# Side-chain substitutions in a minibinder against a DUF2493 protein

The starting design was a 90-residue minibinder that laid its first helix against a DUF2493 domain-containing protein from Oxalobacteraceae.

Target sequence: MRVLITGATQWESQAAIRRELAQLPPATIIVTGDTPGIDAHAKAVALEFGFVVEAMKKTNADYRAFPGEGWKGLNVRMLATGIDLVLAFHADYGKPGCARCTLHAVTLSEQAQIPVRIFTQ

Starting binder: GETAGERQARKDRIMGRITGLMIIVTARFIRREGKKLSRAQLKAKLEKYFEKVIAKKKIFDEKDRNELRRTFSEIFDEAYRKFLEALRRQ

Structure prediction before any mutation:
Amino acid sequence: MRVLITGATQWESQAAIRRELAQLPPATIIVTGDTPGIDAHAKAVALEFGFVVEAMKKTNADYRAFPGEGWKGLNVRMLATGIDLVLAFHADYGKPGCARCTLHAVTLSEQAQIPVRIFTQ
Amino acid sequence: GETAGERQARKDRIMGRITGLMIIVTARFIRREGKKLSRAQLKAKLEKYFEKVIAKKKIFDEKDRNELRRTFSEIFDEAYRKFLEALRRQ
Repeated sequence: MRVLITGATQWESQAAIRRELAQLPPATIIVTGDTPGIDAHAKAVALEFGFVVEAMKKTNADYRAFPGEGWKGLNVRMLATGIDLVLAFHADYGKPGCARCTLHAVTLSEQAQIPVRIFTQ
Repeated sequence: GETAGERQARKDRIMGRITGLMIIVTARFIRREGKKLSRAQLKAKLEKYFEKVIAKKKIFDEKDRNELRRTFSEIFDEAYRKFLEALRRQ
């Protein structure tokens, strides 16, 4: 099972991450991006739980696919690795003009029929 | 109210989303069905699906639709090549 963790670069609470990761099967692979906040905390918690972590960075190919918006390219590439579930952590999710990166990942996931769970706390 | 520049920006956003969807859905479908279906069958089923997605977007003219068809073909070729490489390594 492959799970994408995404969300806010200012997300600090490991408690929410621990709560959700504790519910996952032991052989789960955790996929994260390369930003501070949720990506860094999710990686740390996942490693404590003994999960395999695949941390992915933006590449030149991501920027070629989405000029000026390499974060969109990374989201697409992460989702294309065979994601079974998306967990999104963003306090401002749903607020106008907020959470653009998270909204992009969630929107594509829903359109591709990948299950999504969203946490604002 | 929408300016010509705002319309082009909206068109670009929609094309970007469809391109992203093409990459994700094609990879997932080939992963799921690639051992059961031929390359031609995989491509035909995905083409049928994306023609419906494209047709729903009234902002696109025929030039836009042809560009998306070319983009899909490139995405499919790359995804199928990666699938074959993955099988070879097993």

Binder residues Leu21, Ile23, Ile24 and Val25 covered a mostly nonpolar, helical patch formed by target Val76, Leu79, Leu108, Gln111 and Ala112. Further along, binder Arg28 and Arg31 hydrogen-bonded to the backbone of neighboring target loops, with Arg31 close to the like charge of target Arg2.

All structures and outcomes here were predicted, and none was measured. Each trial was built on and compared with the best design so far, called the reference.

## Trial 1: A27V

Binder Ala27, which only grazed target Ala80, became valine. The calculation disfavored the substitution. No reliable binding pose emerged, so contacts could not explain the result.

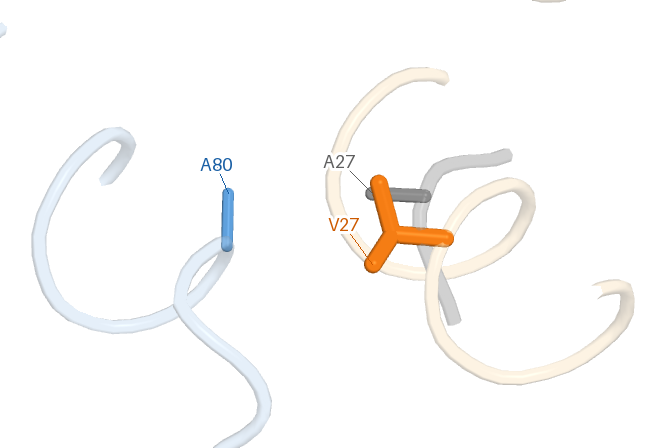
A27V near target Ala80, with the old side chain in gray, the new one in orange and the target in blue. These views use one predicted model apiece and draw its polar contacts as dashes; the text goes by what most predictions agree on, which may be fewer bonds.

## Trial 2: A27D

The same alanine, at the edge of target Ala80, was changed to aspartate. This was strongly disfavored, and the binder could not be placed with confidence. A carboxylate probably paid to shed water beside a methyl group that offered no polar partner.

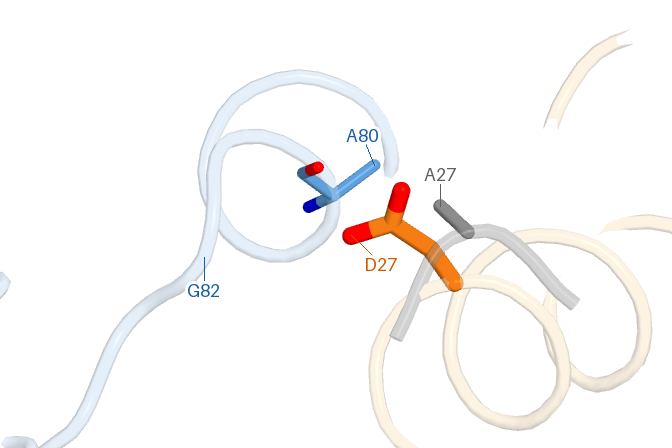
A27D with target Ala80 and Gly82.

## Trial 3: I24V

Binder Ile24, seated against target Val76, Leu79 and Leu108, was shortened by one carbon to valine. The calculation favored this variant, which became the reference. Val24 kept all three contacts, and binder Leu21 now reached target Leu108. The smaller side chain may have let the helix settle closer.

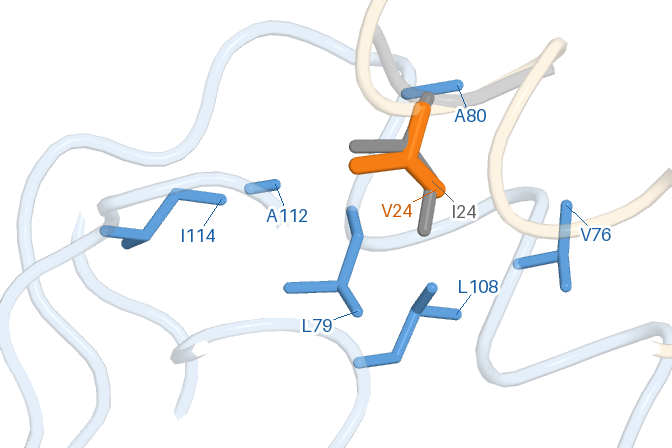
I24V among target Val76, Leu79 and Leu108.

## Trial 4: G20F

Phenylalanine replaced binder Gly20, which lay just within reach of target Val76 and Leu108. The change was heavily disfavored and gave no dependable pose. Glycine allows helices to approach closely, and there was probably no room for a ring.

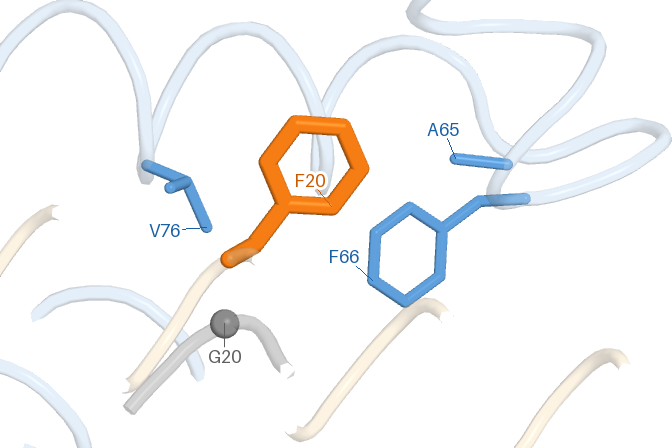
G20F beside target Ala65, Phe66 and Val76.

## Trial 5: R28F

Binder Arg28 was exchanged for phenylalanine. In the reference it rested on target Ile114 and hydrogen-bonded to the backbone of Ile83, Ala112 and Gln113. The calculation strongly disfavored the exchange, leaving the complex uncertain. A rigid ring may have fitted poorly between loops that accommodated a flexible arginine.

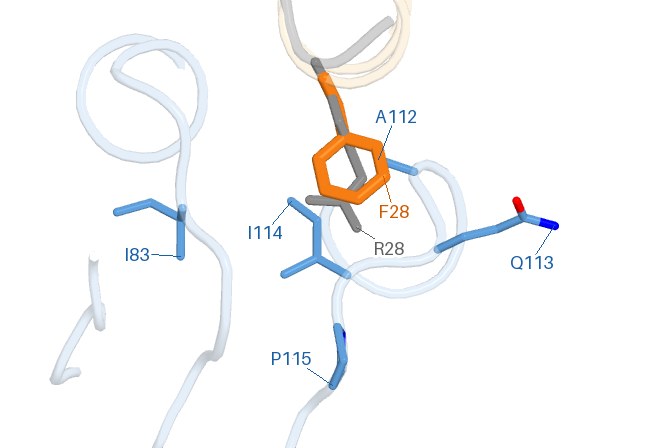
R28F with target Ile83, Ala112, Gln113 and Ile114.

## Trial 6: A27M

Binder Ala27, by now packed against target Ala80, became methionine. The variant was disfavored. Despite its length, Met27 only brushed Ala80, suggesting that a long, flexible chain found little to hold there.

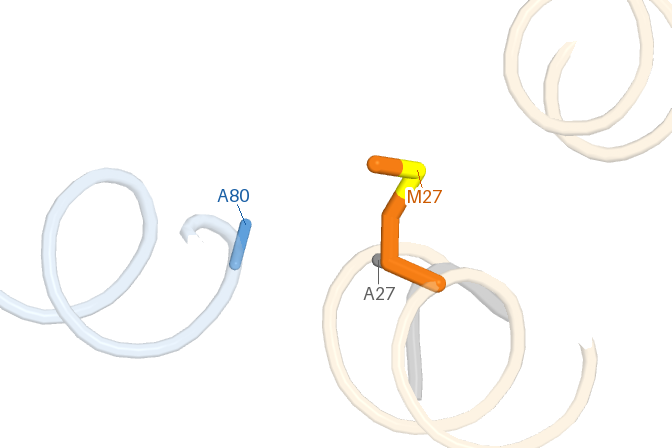
A27M next to target Ala80.

## Trial 7: L21F

Phenylalanine took the place of binder Leu21, which leaned on target Leu108 and Gln111. The calculation disfavored it. Phe21 touched the same two residues, so the contacts did not account for the difference.

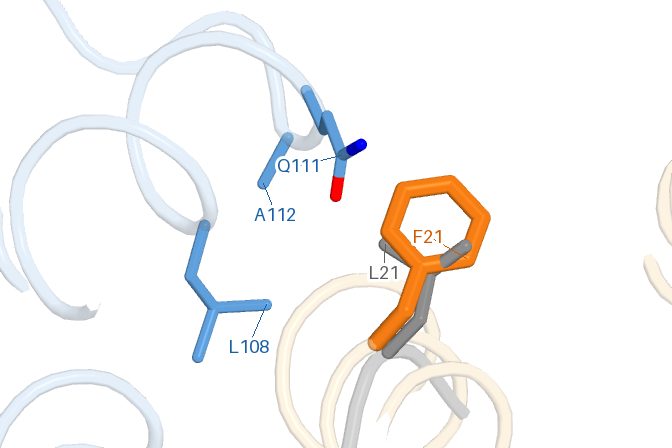
L21F facing target Leu108, Gln111 and Ala112.

## Trial 8: R28W

Binder Arg28, with its backbone hydrogen bonds and its contact with target Ile114, was changed to tryptophan. This was strongly disfavored, and no trustworthy pose was found. As with phenylalanine, aromatic bulk probably crowded the target loops.

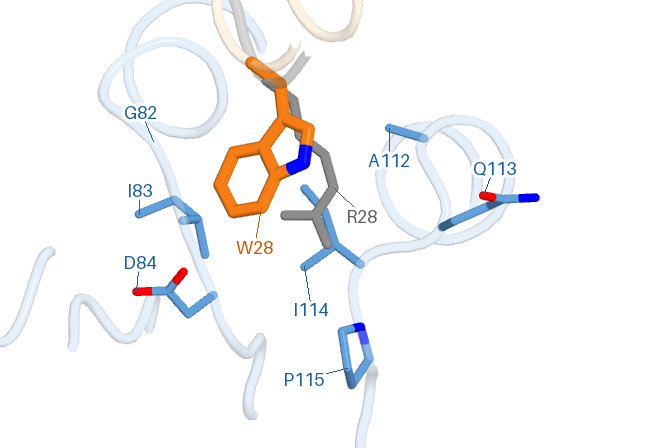
R28W amid target Ile83, Ala112, Gln113 and Ile114.

## Trial 9: A27V/R28A

Binder Ala27, against target Ala80, became valine, while binder Arg28, which bonded to the target backbone and touched Ile114, became alanine. The calculation strongly favored the pair, and both were carried forward.

Val27 packed against Ala80, and Ala28 retained the Ile114 contact. Binder Arg32 gained hydrogen bonds to target Gln113 and the backbone of Ala112, perhaps using space vacated by Arg28. A27V had been disfavored in the starting design, so its effect may depend on its neighbors. Neither substitution was tested alone on this reference, and the credit belonged to the pair.

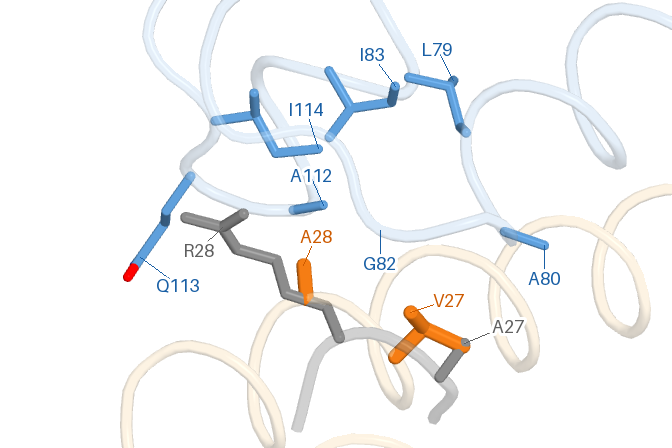
A27V/R28A with target Ala80, Ala112, Gln113 and Ile114.

## Trial 10: R31K

Lysine replaced binder Arg31, which now lay against target Gly82 and formed a salt bridge with Asp84. The calculation rated the two about equal, so the reference kept arginine. Lys31 preserved both contacts and added a hydrogen bond to the Gly82 backbone. Either long, positive side chain apparently served.

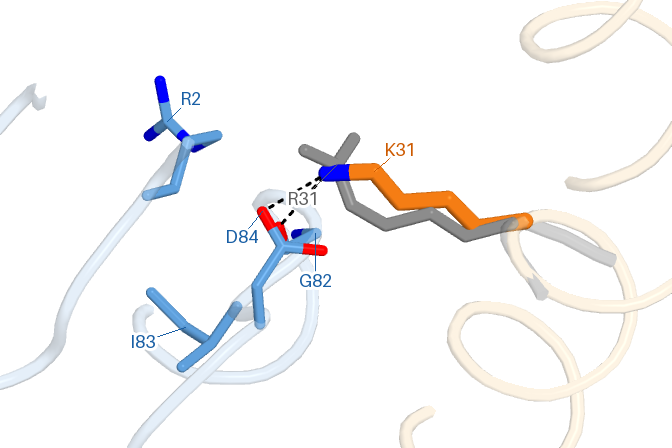
R31K near target Arg2, Gly82 and Asp84.

## Trial 11: G20Y/V27Y

Tyrosines replaced binder Gly20, which skimmed target Val76, and binder Val27, which sat on target Ala80. The combination was strongly disfavored and yielded no reliable complex. Either ring could have been responsible, although G20F had already suggested a shortage of space at position 20.

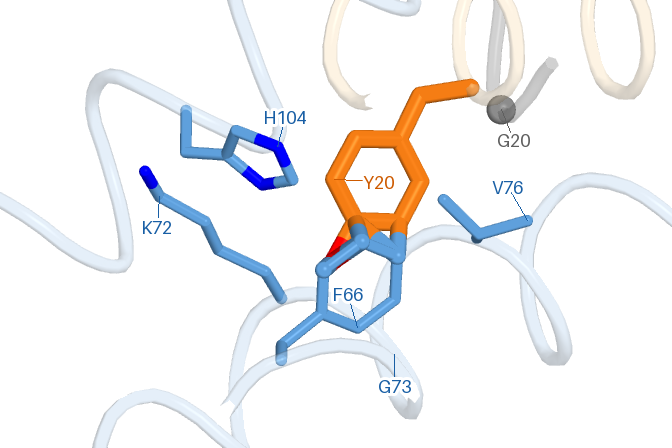
G20Y with target Phe66, Lys72, Val76 and His104.

## Trial 12: R31H

Binder Arg31, the partner of target Gly82 and Asp84, became histidine. The calculation disfavored this by a wide margin. His31 still touched Gly82, but a hydrogen bond to Asp84 replaced the salt bridge. Shorter and mostly neutral, histidine probably could not supply the same charge pairing.

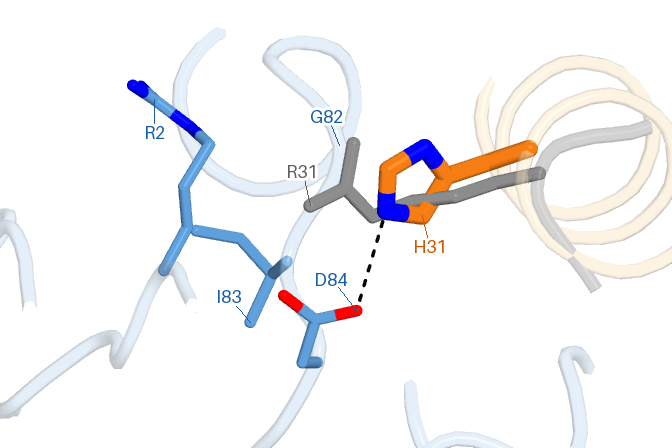
R31H beside target Gly82, Ile83 and Asp84.

## Trial 13: V25A/R31Y

Binder Val25, resting on target Ala112, was trimmed to alanine, and binder Arg31, paired with target Asp84, became tyrosine. Together they were heavily disfavored. Ala25 still met Ala112, but Tyr31 had no stable partner, and binder Arg32 lost its bond to the Ala112 backbone. Both polar losses may have contributed.

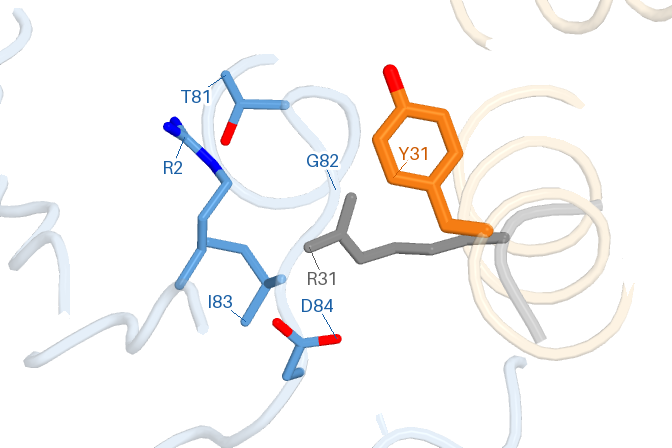
R31Y with target Arg2, Thr81, Gly82 and Asp84.

## Trial 14: R31Y

Tyrosine was next tried alone in place of binder Arg31, which contacted target Gly82 and Asp84. It was strongly disfavored, and Tyr31 again made no lasting contact. This substitution was thus enough for a large penalty without V25A, most likely through loss of the salt bridge.

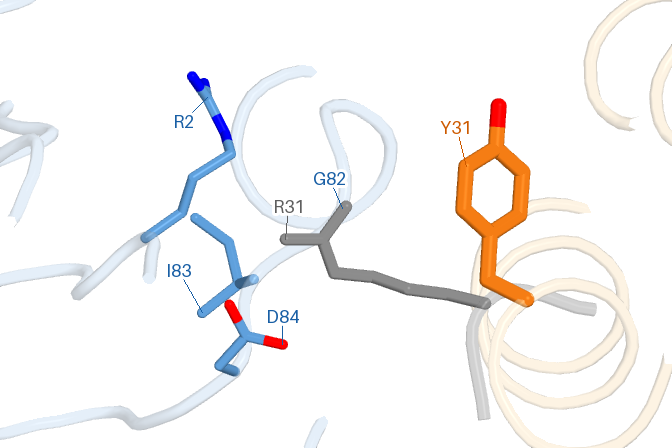
R31Y near target Gly82, Ile83 and Asp84.

## Trial 15: R17E

Binder Arg17, in only marginal contact with target Phe66, was switched to glutamate. The charge reversal was favored by the calculation and entered the reference. Glu17 formed a salt bridge with target Lys72, plausibly securing the end of the interface opposite binder Arg31.

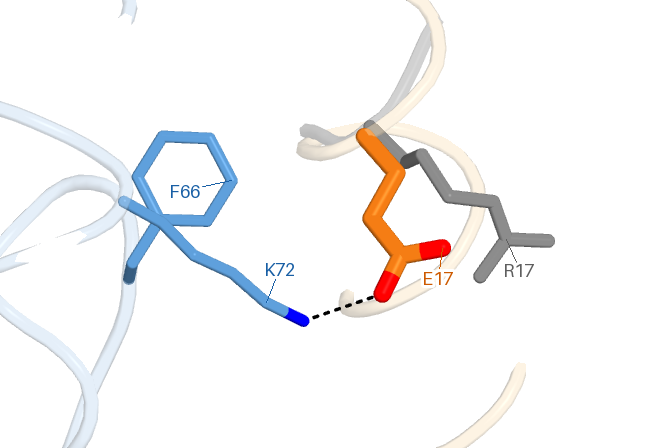
R17E with target Phe66 and Lys72.

## Trial 16: V24L

Leucine replaced binder Val24, which nestled among target Val76, Leu79 and Leu108. The calculation strongly disfavored it. Leu24 kept both leucine contacts but traded Val76 for Ala112. Binder Leu21 also lost target Leu108, and binder Ile23 lost target Val76. Leucine branches further from the backbone than valine or isoleucine, and that shape may have shifted the helix.

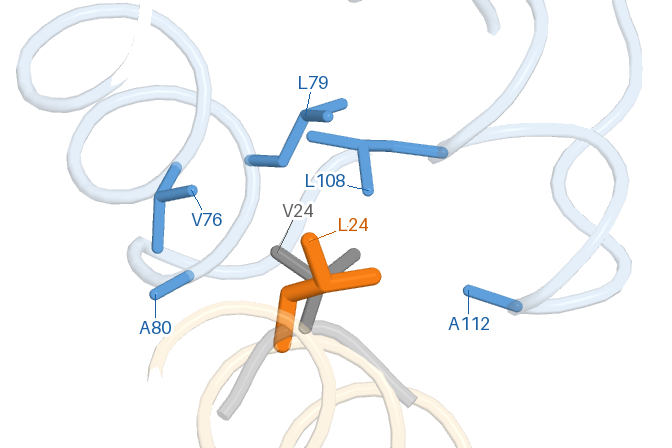
V24L among target Val76, Leu79, Leu108 and Ala112.

## The resulting design and the target's preferences

The best design overall came from trial 15 and carried R17E/I24V/A27V/R28A. It was strongly favored over the start, and its interface was predicted with confidence.

Final binder: GETAGERQARKDRIMGEITGLMIVVTVAFIRREGKKLSRAQLKAKLEKYFEKVIAKKKIFDEKDRNELRRTFSEIFDEAYRKFLEALRRQ

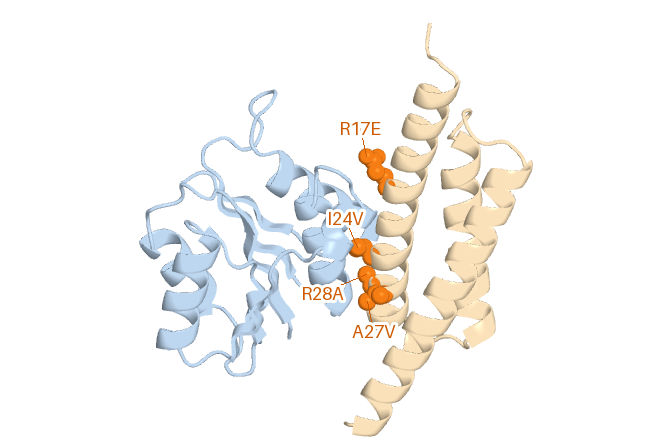
The whole final complex, with the target in pale blue, the binder in pale orange and side chains that differ from the start as orange spheres.

The predictions favored a helix with a compact, nonpolar center. Binder position 24 did best with valine, ahead of isoleucine and well ahead of leucine, against target Val76, Leu79 and Leu108. Binder Leu21, Ile23 and Val25 surrounded it, and the Val27/Ala28 pair covered target Ala80 and Ile114.

At the edges, the calculation preferred complementary polar groups: glutamate at binder position 17 for target Lys72, and arginine or lysine at 31 for target Asp84. Binder Arg32 added hydrogen bonds to target Ala112 and Gln113.

The predictions argued against aspartate or methionine at binder position 27 and against giving up the positive charge at 31. Every variant that introduced an aromatic ring, whether at 20, 21, 27, 28 or 31, was disfavored, although the ring at 27 was never tested alone.